A lysine on an exposed strand, flanked in sequence by two leucines, offers a binder charge, backbone hydrogen bonds and nonpolar surface in one spot. It belongs to the target, a DP-EP family protein from Alteromonadaceae. All structures and binding effects described here are computed, not measured.

Target sequence: MTAPTINFTVSVDTTTNPVTYTIYDSQGNPTTDAVVVTIANTIITYTLRPDSSDLQFISPVIAGDPGHDLSVNISKDGQALTIIDSNADEEDISLKLVTVPKDKVYISPDPQVKNRPAGN

Starting minibinder, 67 residues: RRNRIRIVKGFAMPDLSKMSRDQLREERAFALEYRADIDAATQKTGSTARNRRLIDEYLAEIDRRLA

The binder's strand pairs with the target's backbone at Val35 and Val37 on one side and Glu91 to Leu95 on the other. Its first helix supplies Asp37, which forms a salt bridge with that lysine, Lys96. The following loop and second helix lie along target Ile58 to Leu70. Each candidate is built on the current lead and compared with it, and substitutions are always numbered along the binder.

## Candidate 1: positions 14 and 57

Pro14 to Leu changes a loop residue resting on target Val19, and Glu57 to Arg changes a second-helix residue grazing target Pro109. Predicted binding is greatly improved, and both are carried forward. Leu14 contacts target Thr14 and Val19 and makes a backbone hydrogen bond to target Tyr106, which binder Glu61 now also touches. Removing proline frees a backbone NH, which may help, but neither substitution is tested alone.

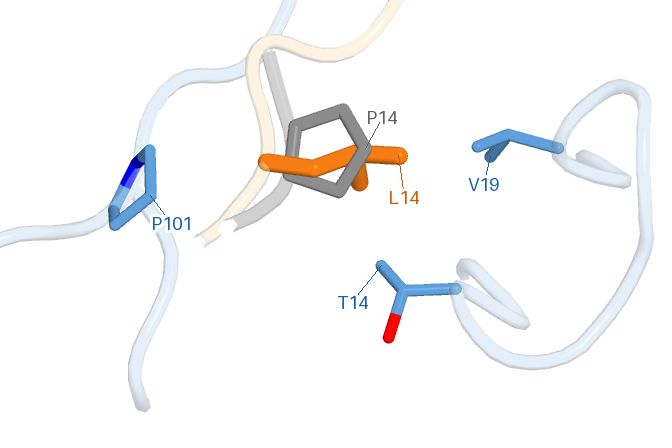
Pro14 to Leu, with the old side chain gray, the new one orange, and target Thr14, Val19 and Pro101 blue. Each close-up shows one of several predicted models, with close polar atoms joined by dashes; the text goes by what most predictions agree on, which may be fewer bonds.

## Candidate 2: position 43

Gln43 to Asn shortens a loop residue that touches target Ile62 and His68 and hydrogen-bonds to the Leu70 backbone. Predicted binding is essentially unchanged, so the lead stays. Asn43 keeps the packing and bonds to target His68 instead, apparently an even trade.

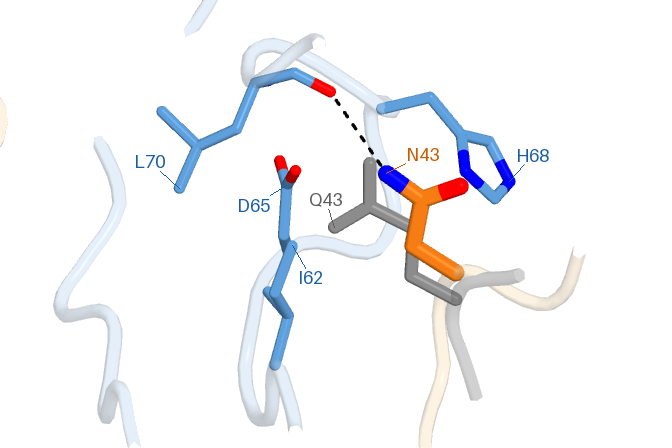
Gln43 to Asn beside target Ile62, His68 and Leu70.

## Candidate 3: positions 34 and 57

Tyr34 to Glu replaces a first-helix ring lying on target Val61 and Val98, while Arg57 to Leu replaces a residue brushing target Tyr106 and Ser108. The pair ranks worse. Glu34 forms a salt bridge with target Lys96, and Leu57 meets target Pro109. These contacts may not repay uncovering the two valines.

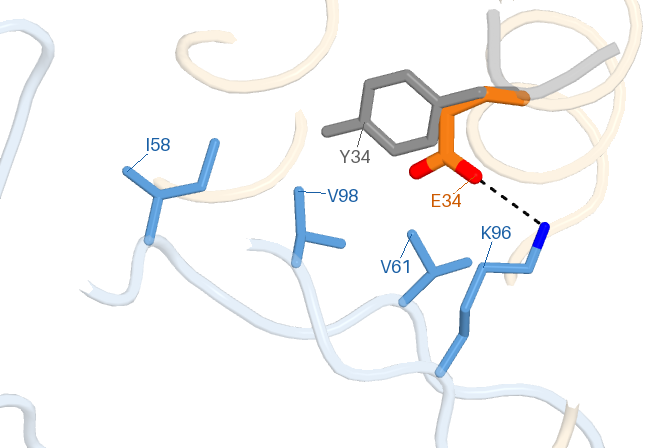
Tyr34 to Glu near target Val61, Lys96 and Val98.

## Candidate 4: positions 30 and 43

Phe30 to Trp enlarges a first-helix ring on target Pro18, and Gln43 to Asn again shortens the amide beside target Ile62, His68 and Leu70. Together they are predicted to be harmless, and the lead stands. The packing persists, with added hydrogen bonds from Trp30 to target Asn17 and from Asn43 to target His68. These may simply replace bonds to water.

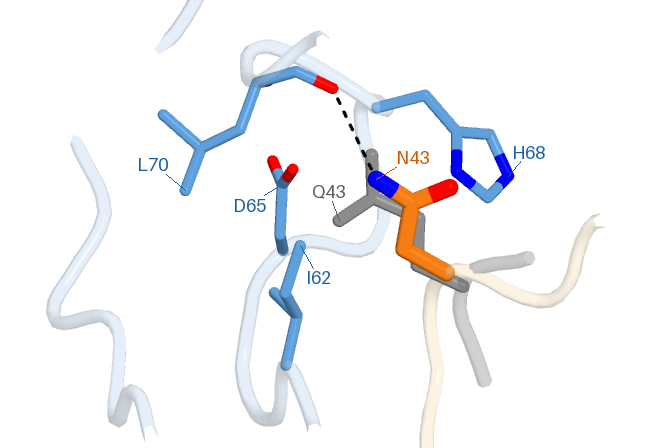
Gln43 to Asn with target Ile62, Asp65, His68 and Leu70.

## Candidate 5: position 34

Tyr34 to Phe removes the hydroxyl from the ring covering target Val61 and Val98. This is expected to reduce affinity. Phe34 touches both valines, so the hydroxyl seems to matter in a way the contacts do not explain.

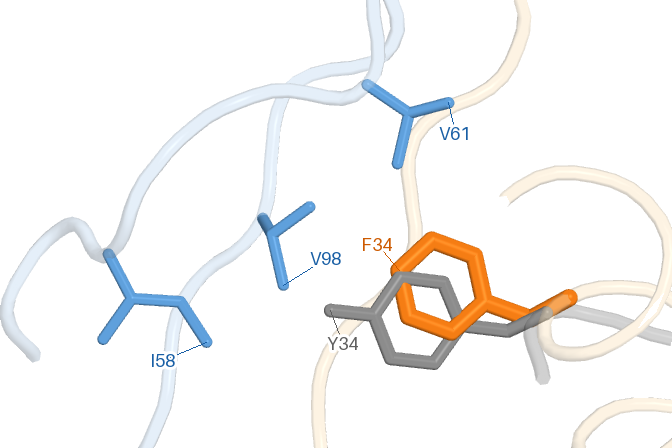
Tyr34 to Phe beside target Ile58, Val61 and Val98.

## Candidate 6: position 58

Tyr58 to Val shrinks a second-helix residue lying against target Tyr106 and Ile107. The candidate ranks far worse. The binder can no longer be placed reliably on the target, so its new contacts are unknown. Valine probably cannot span this patch, and its branching also suits helices poorly.

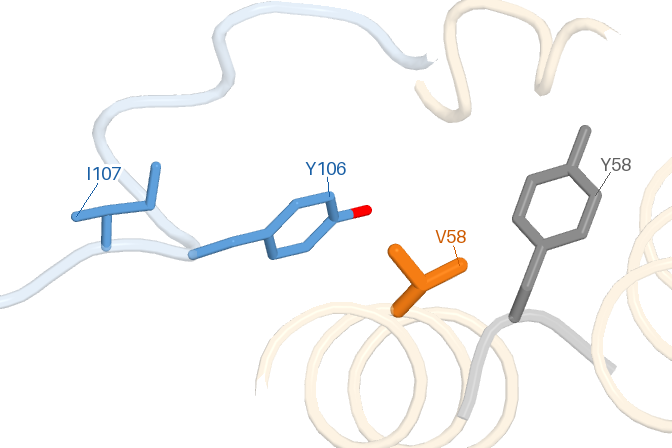
Tyr58 to Val with target Tyr106 and Ile107.

## Candidate 7: position 43

Gln43 to His puts a ring where the amide meets target Ile62, His68 and Leu70. It is predicted to be tolerated, without displacing the lead. His43 retains the packing but loses the hydrogen bond to target Leu70, suggesting that this bond contributes little.

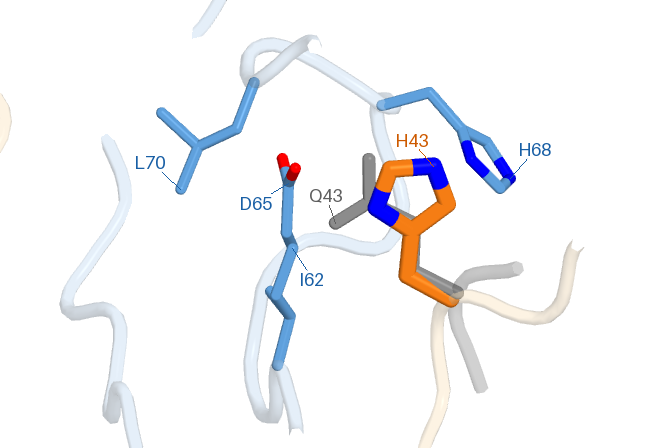
Gln43 to His near target Ile62, His68 and Leu70.

## Candidate 8: position 45

Thr45 to Pro alters a loop residue that only skims target Ser59. The substitution is predicted to be helpful and joins the lead. Pro45 has no stable target contact, but its neighbors shift. Binder Thr42 settles against target Asp65, and binder Gln43 leaves target His68 and Leu70 to hydrogen-bond with the Pro60 and Ile62 backbone. Proline may stiffen the loop in a shape that fits.

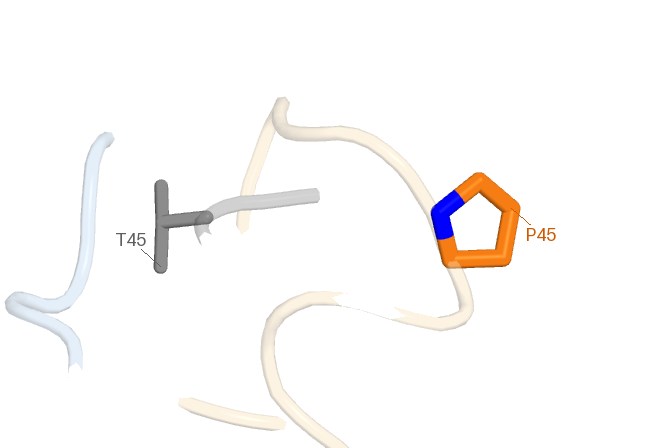
Thr45 to Pro, with the old binder overlaid on the new pose and no target residue near enough to draw.

## Candidate 9: position 51

Asn51 to His enlarges a second-helix residue that touches target Ile58 and Ser59 and bonds to the Ser59 backbone. Predicted binding is sharply reduced. His51 keeps those contacts and reaches target Val98, while binder Ser47 loses its backbone hydrogen bond to Ser59. The ring may disturb a fit particular to asparagine.

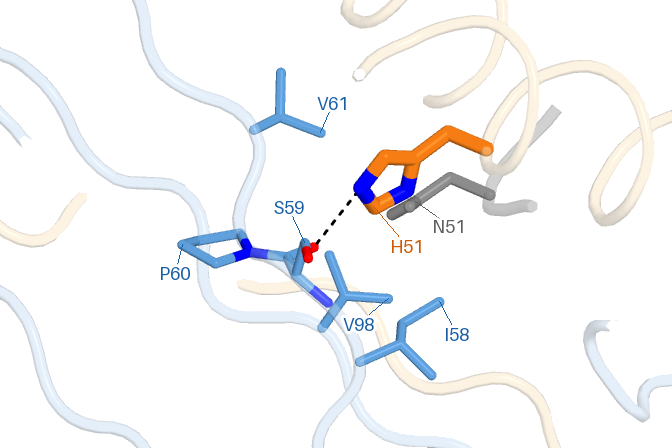
Asn51 to His among target Ile58, Ser59 and Val98.

## Candidate 10: positions 1 and 42

Arg1 to Lys changes the terminal residue bonded to the backbone of target Ala88. Thr42 to Met changes a loop residue bonded to the backbone of target Ile62, Gly64 and Asp65. The combination is predicted to be damaging. Lys1 moves to target Glu90, and Met42 holds no lasting contact. Losing threonine's hydrogen bonds is a plausible cause, though it is not isolated.

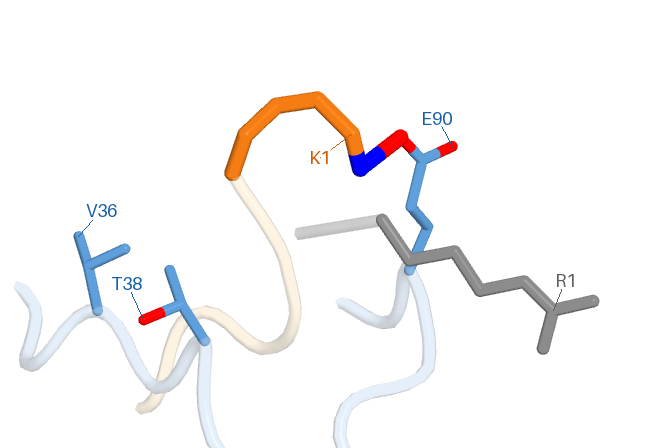
Arg1 to Lys near target Val36, Thr38 and Glu90, with the old binder overlaid on the new pose.

## Candidate 11: positions 16 and 43

Leu16 to Thr alters a loop contact with target Tyr106, and Gln43 to Phe removes the amide bonded to target Pro60 and Ile62. This candidate ranks worse. Thr16 loses touch with the target, while Phe43 lies against target Ile62, Leu70 and Val72 without the hydrogen bonds. Either loss could be responsible.

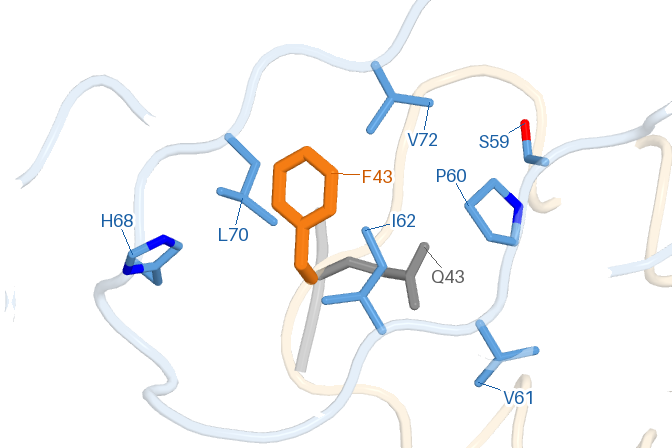
Gln43 to Phe beside target Pro60, Ile62, Leu70 and Val72.

## Candidate 12: positions 43 and 51

Gln43 to Trp and Asn51 to Ser replace two amides bonded to the target backbone, the first at Pro60 and Ile62, the second at Ser59. They are predicted to be very harmful together. Trp43 touches target Ser59, Pro60, Ile62 and Val72 but forms no hydrogen bond, whereas Ser51 still bonds to Ser59. The missing bonds at 43 or a poorer fit at 51 may account for this.

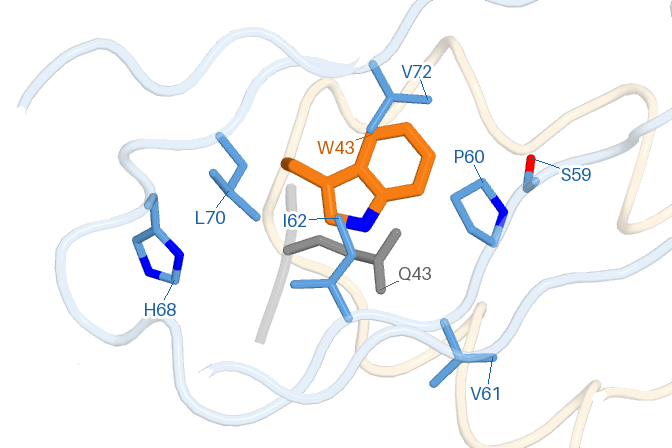
Gln43 to Trp near target Ser59, Pro60, Ile62 and Val72.

## Candidate 13: positions 4 and 11

Arg4 to Leu changes a strand residue paired with target Glu91 and Ile93. Phe11 to Met changes a loop residue whose backbone bonds to target Tyr21, Leu97 and Thr99. The pair is expected to reduce affinity greatly. All those bonds survive, and Leu4 adds contact with target Ala34 and Val36, so the contacts offer no clear explanation.

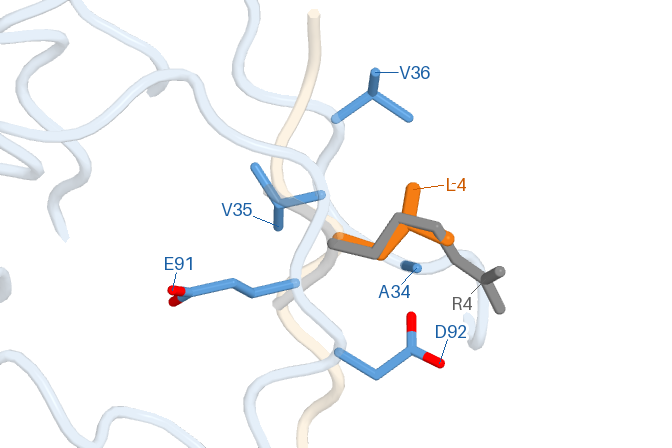
Arg4 to Leu with target Ala34, Val36, Glu91 and Asp92.

## Candidate 14: position 4

Arg4 to Asn removes the charge from the residue paired with target Glu91 and Ile93. It ranks about the same and is not kept. Asn4 preserves the pairing and hydrogen-bonds to target Asp92, so a positive charge seems dispensable here.

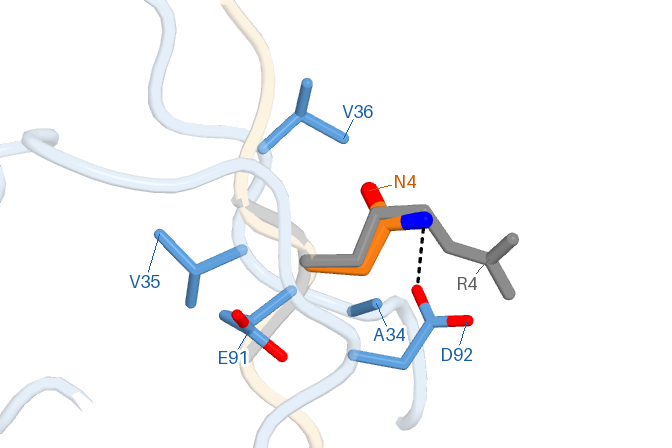
Arg4 to Asn beside target Glu91 and Asp92.

## Candidate 15: positions 4 and 10

Arg4 to Tyr puts a ring on the strand paired with target Glu91 and Ile93, and Gly10 to Tyr adds one where the loop grazes target Tyr21, Lys96 and Leu97. Predicted binding is much reduced. Tyr4 contacts target Ala34 and Val36, Tyr10 contacts target Tyr21 and Leu97, and binder Val8 comes off target Lys96. The loop may need glycine's flexibility, or position 4 may prefer a more polar residue.

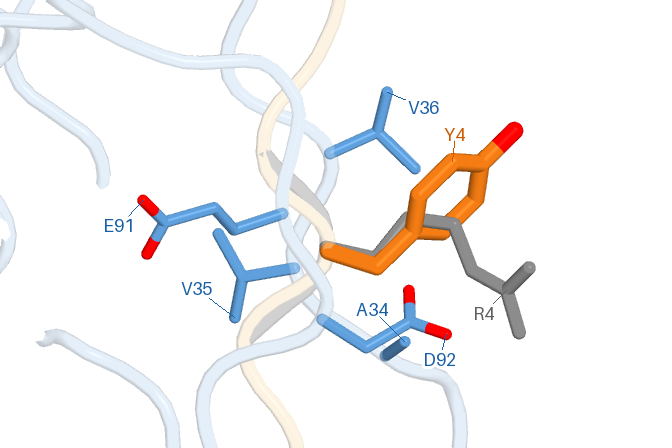
Arg4 to Tyr near target Ala34, Val36 and Asp92.

## Candidate 16: position 13

Met13 to Val alters a loop residue that pairs with target Thr99 and rests on Val100. It is predicted to be tolerated, and the lead is unchanged. Val13 keeps both contacts and adds target Pro101 and Ile107. The backbone pairing may matter more than the extra packing.

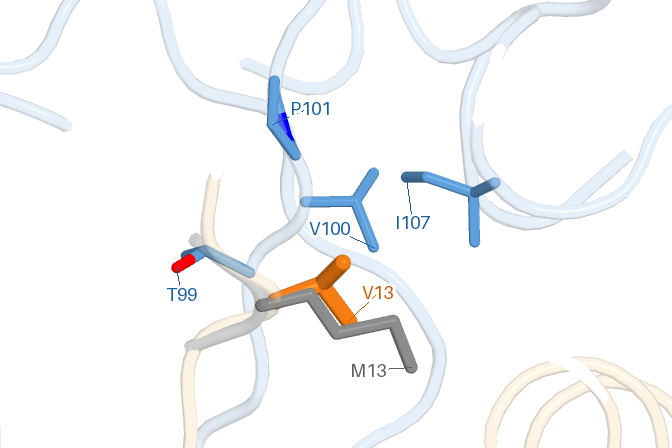
Met13 to Val among target Thr99, Val100, Pro101 and Ile107.

## Candidate 17: position 43

Gln43 to Asn returns, now in the Pro45 loop, where glutamine touches target Val61 and Ile62 and bonds to the Pro60 and Ile62 backbone. It is predicted to be advantageous and is carried forward. Asn43 keeps those bonds, while binder Thr42 and Pro45 gain contact with target His68. The shorter amide may draw the loop closer. Since it is neutral in candidate 2, its benefit appears to depend on Pro45.

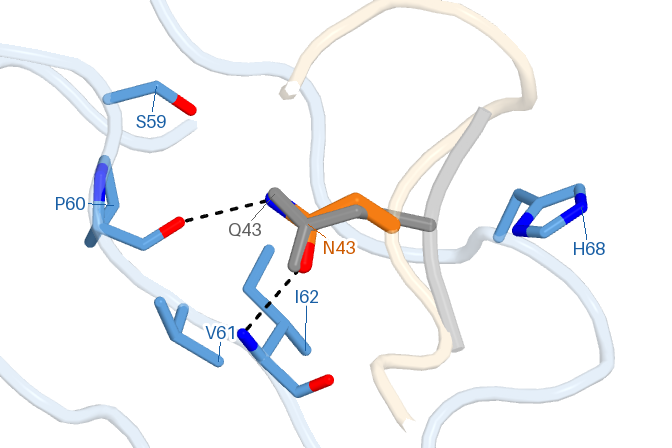
Gln43 to Asn with target Pro60, Ile62 and His68.

## The resulting design

Candidate 17 is the best overall and ranks far better than the start. It carries Pro14 to Leu, Gln43 to Asn, Thr45 to Pro and Glu57 to Arg.

Final sequence: RRNRIRIVKGFAMLDLSKMSRDQLREERAFALEYRADIDAATNKPGSTARNRRLIDRYLAEIDRRLA

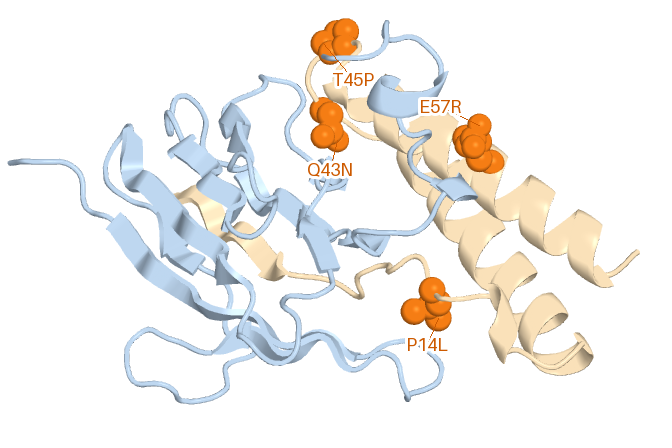
The final complex, with the target pale blue, the binder pale orange, and side chains that differ from the start as orange spheres.

## What the target wants

The predictions favor a binder whose residues 3 to 13 run along the target's backbone, with nonpolar Ile5 and Ile7 against target Leu95 and, from the first helix, acidic Asp37 at target Lys96. Those three side chains are never varied. Single substitutions support Tyr34 over target Val61 and Val98, Asn51 at target Ser59, and Tyr58 against target Tyr106. Leu14 and Arg57 are favored as a pair. Between the helices, the preference is for Pro45 with small hydrogen-bonding side chains, Thr42 and Asn43, facing the target backbone.

Binder position 4 accepts Asn, and position 13 accepts Val. The predictions argue against Phe at 34, His at 51 and Val at 58. From paired substitutions only, they also caution against large hydrophobic residues at 4, 42 and 43, and against replacing Gly10, Phe11 or Leu16. Added contact alone is a poor guide to predicted affinity on this target.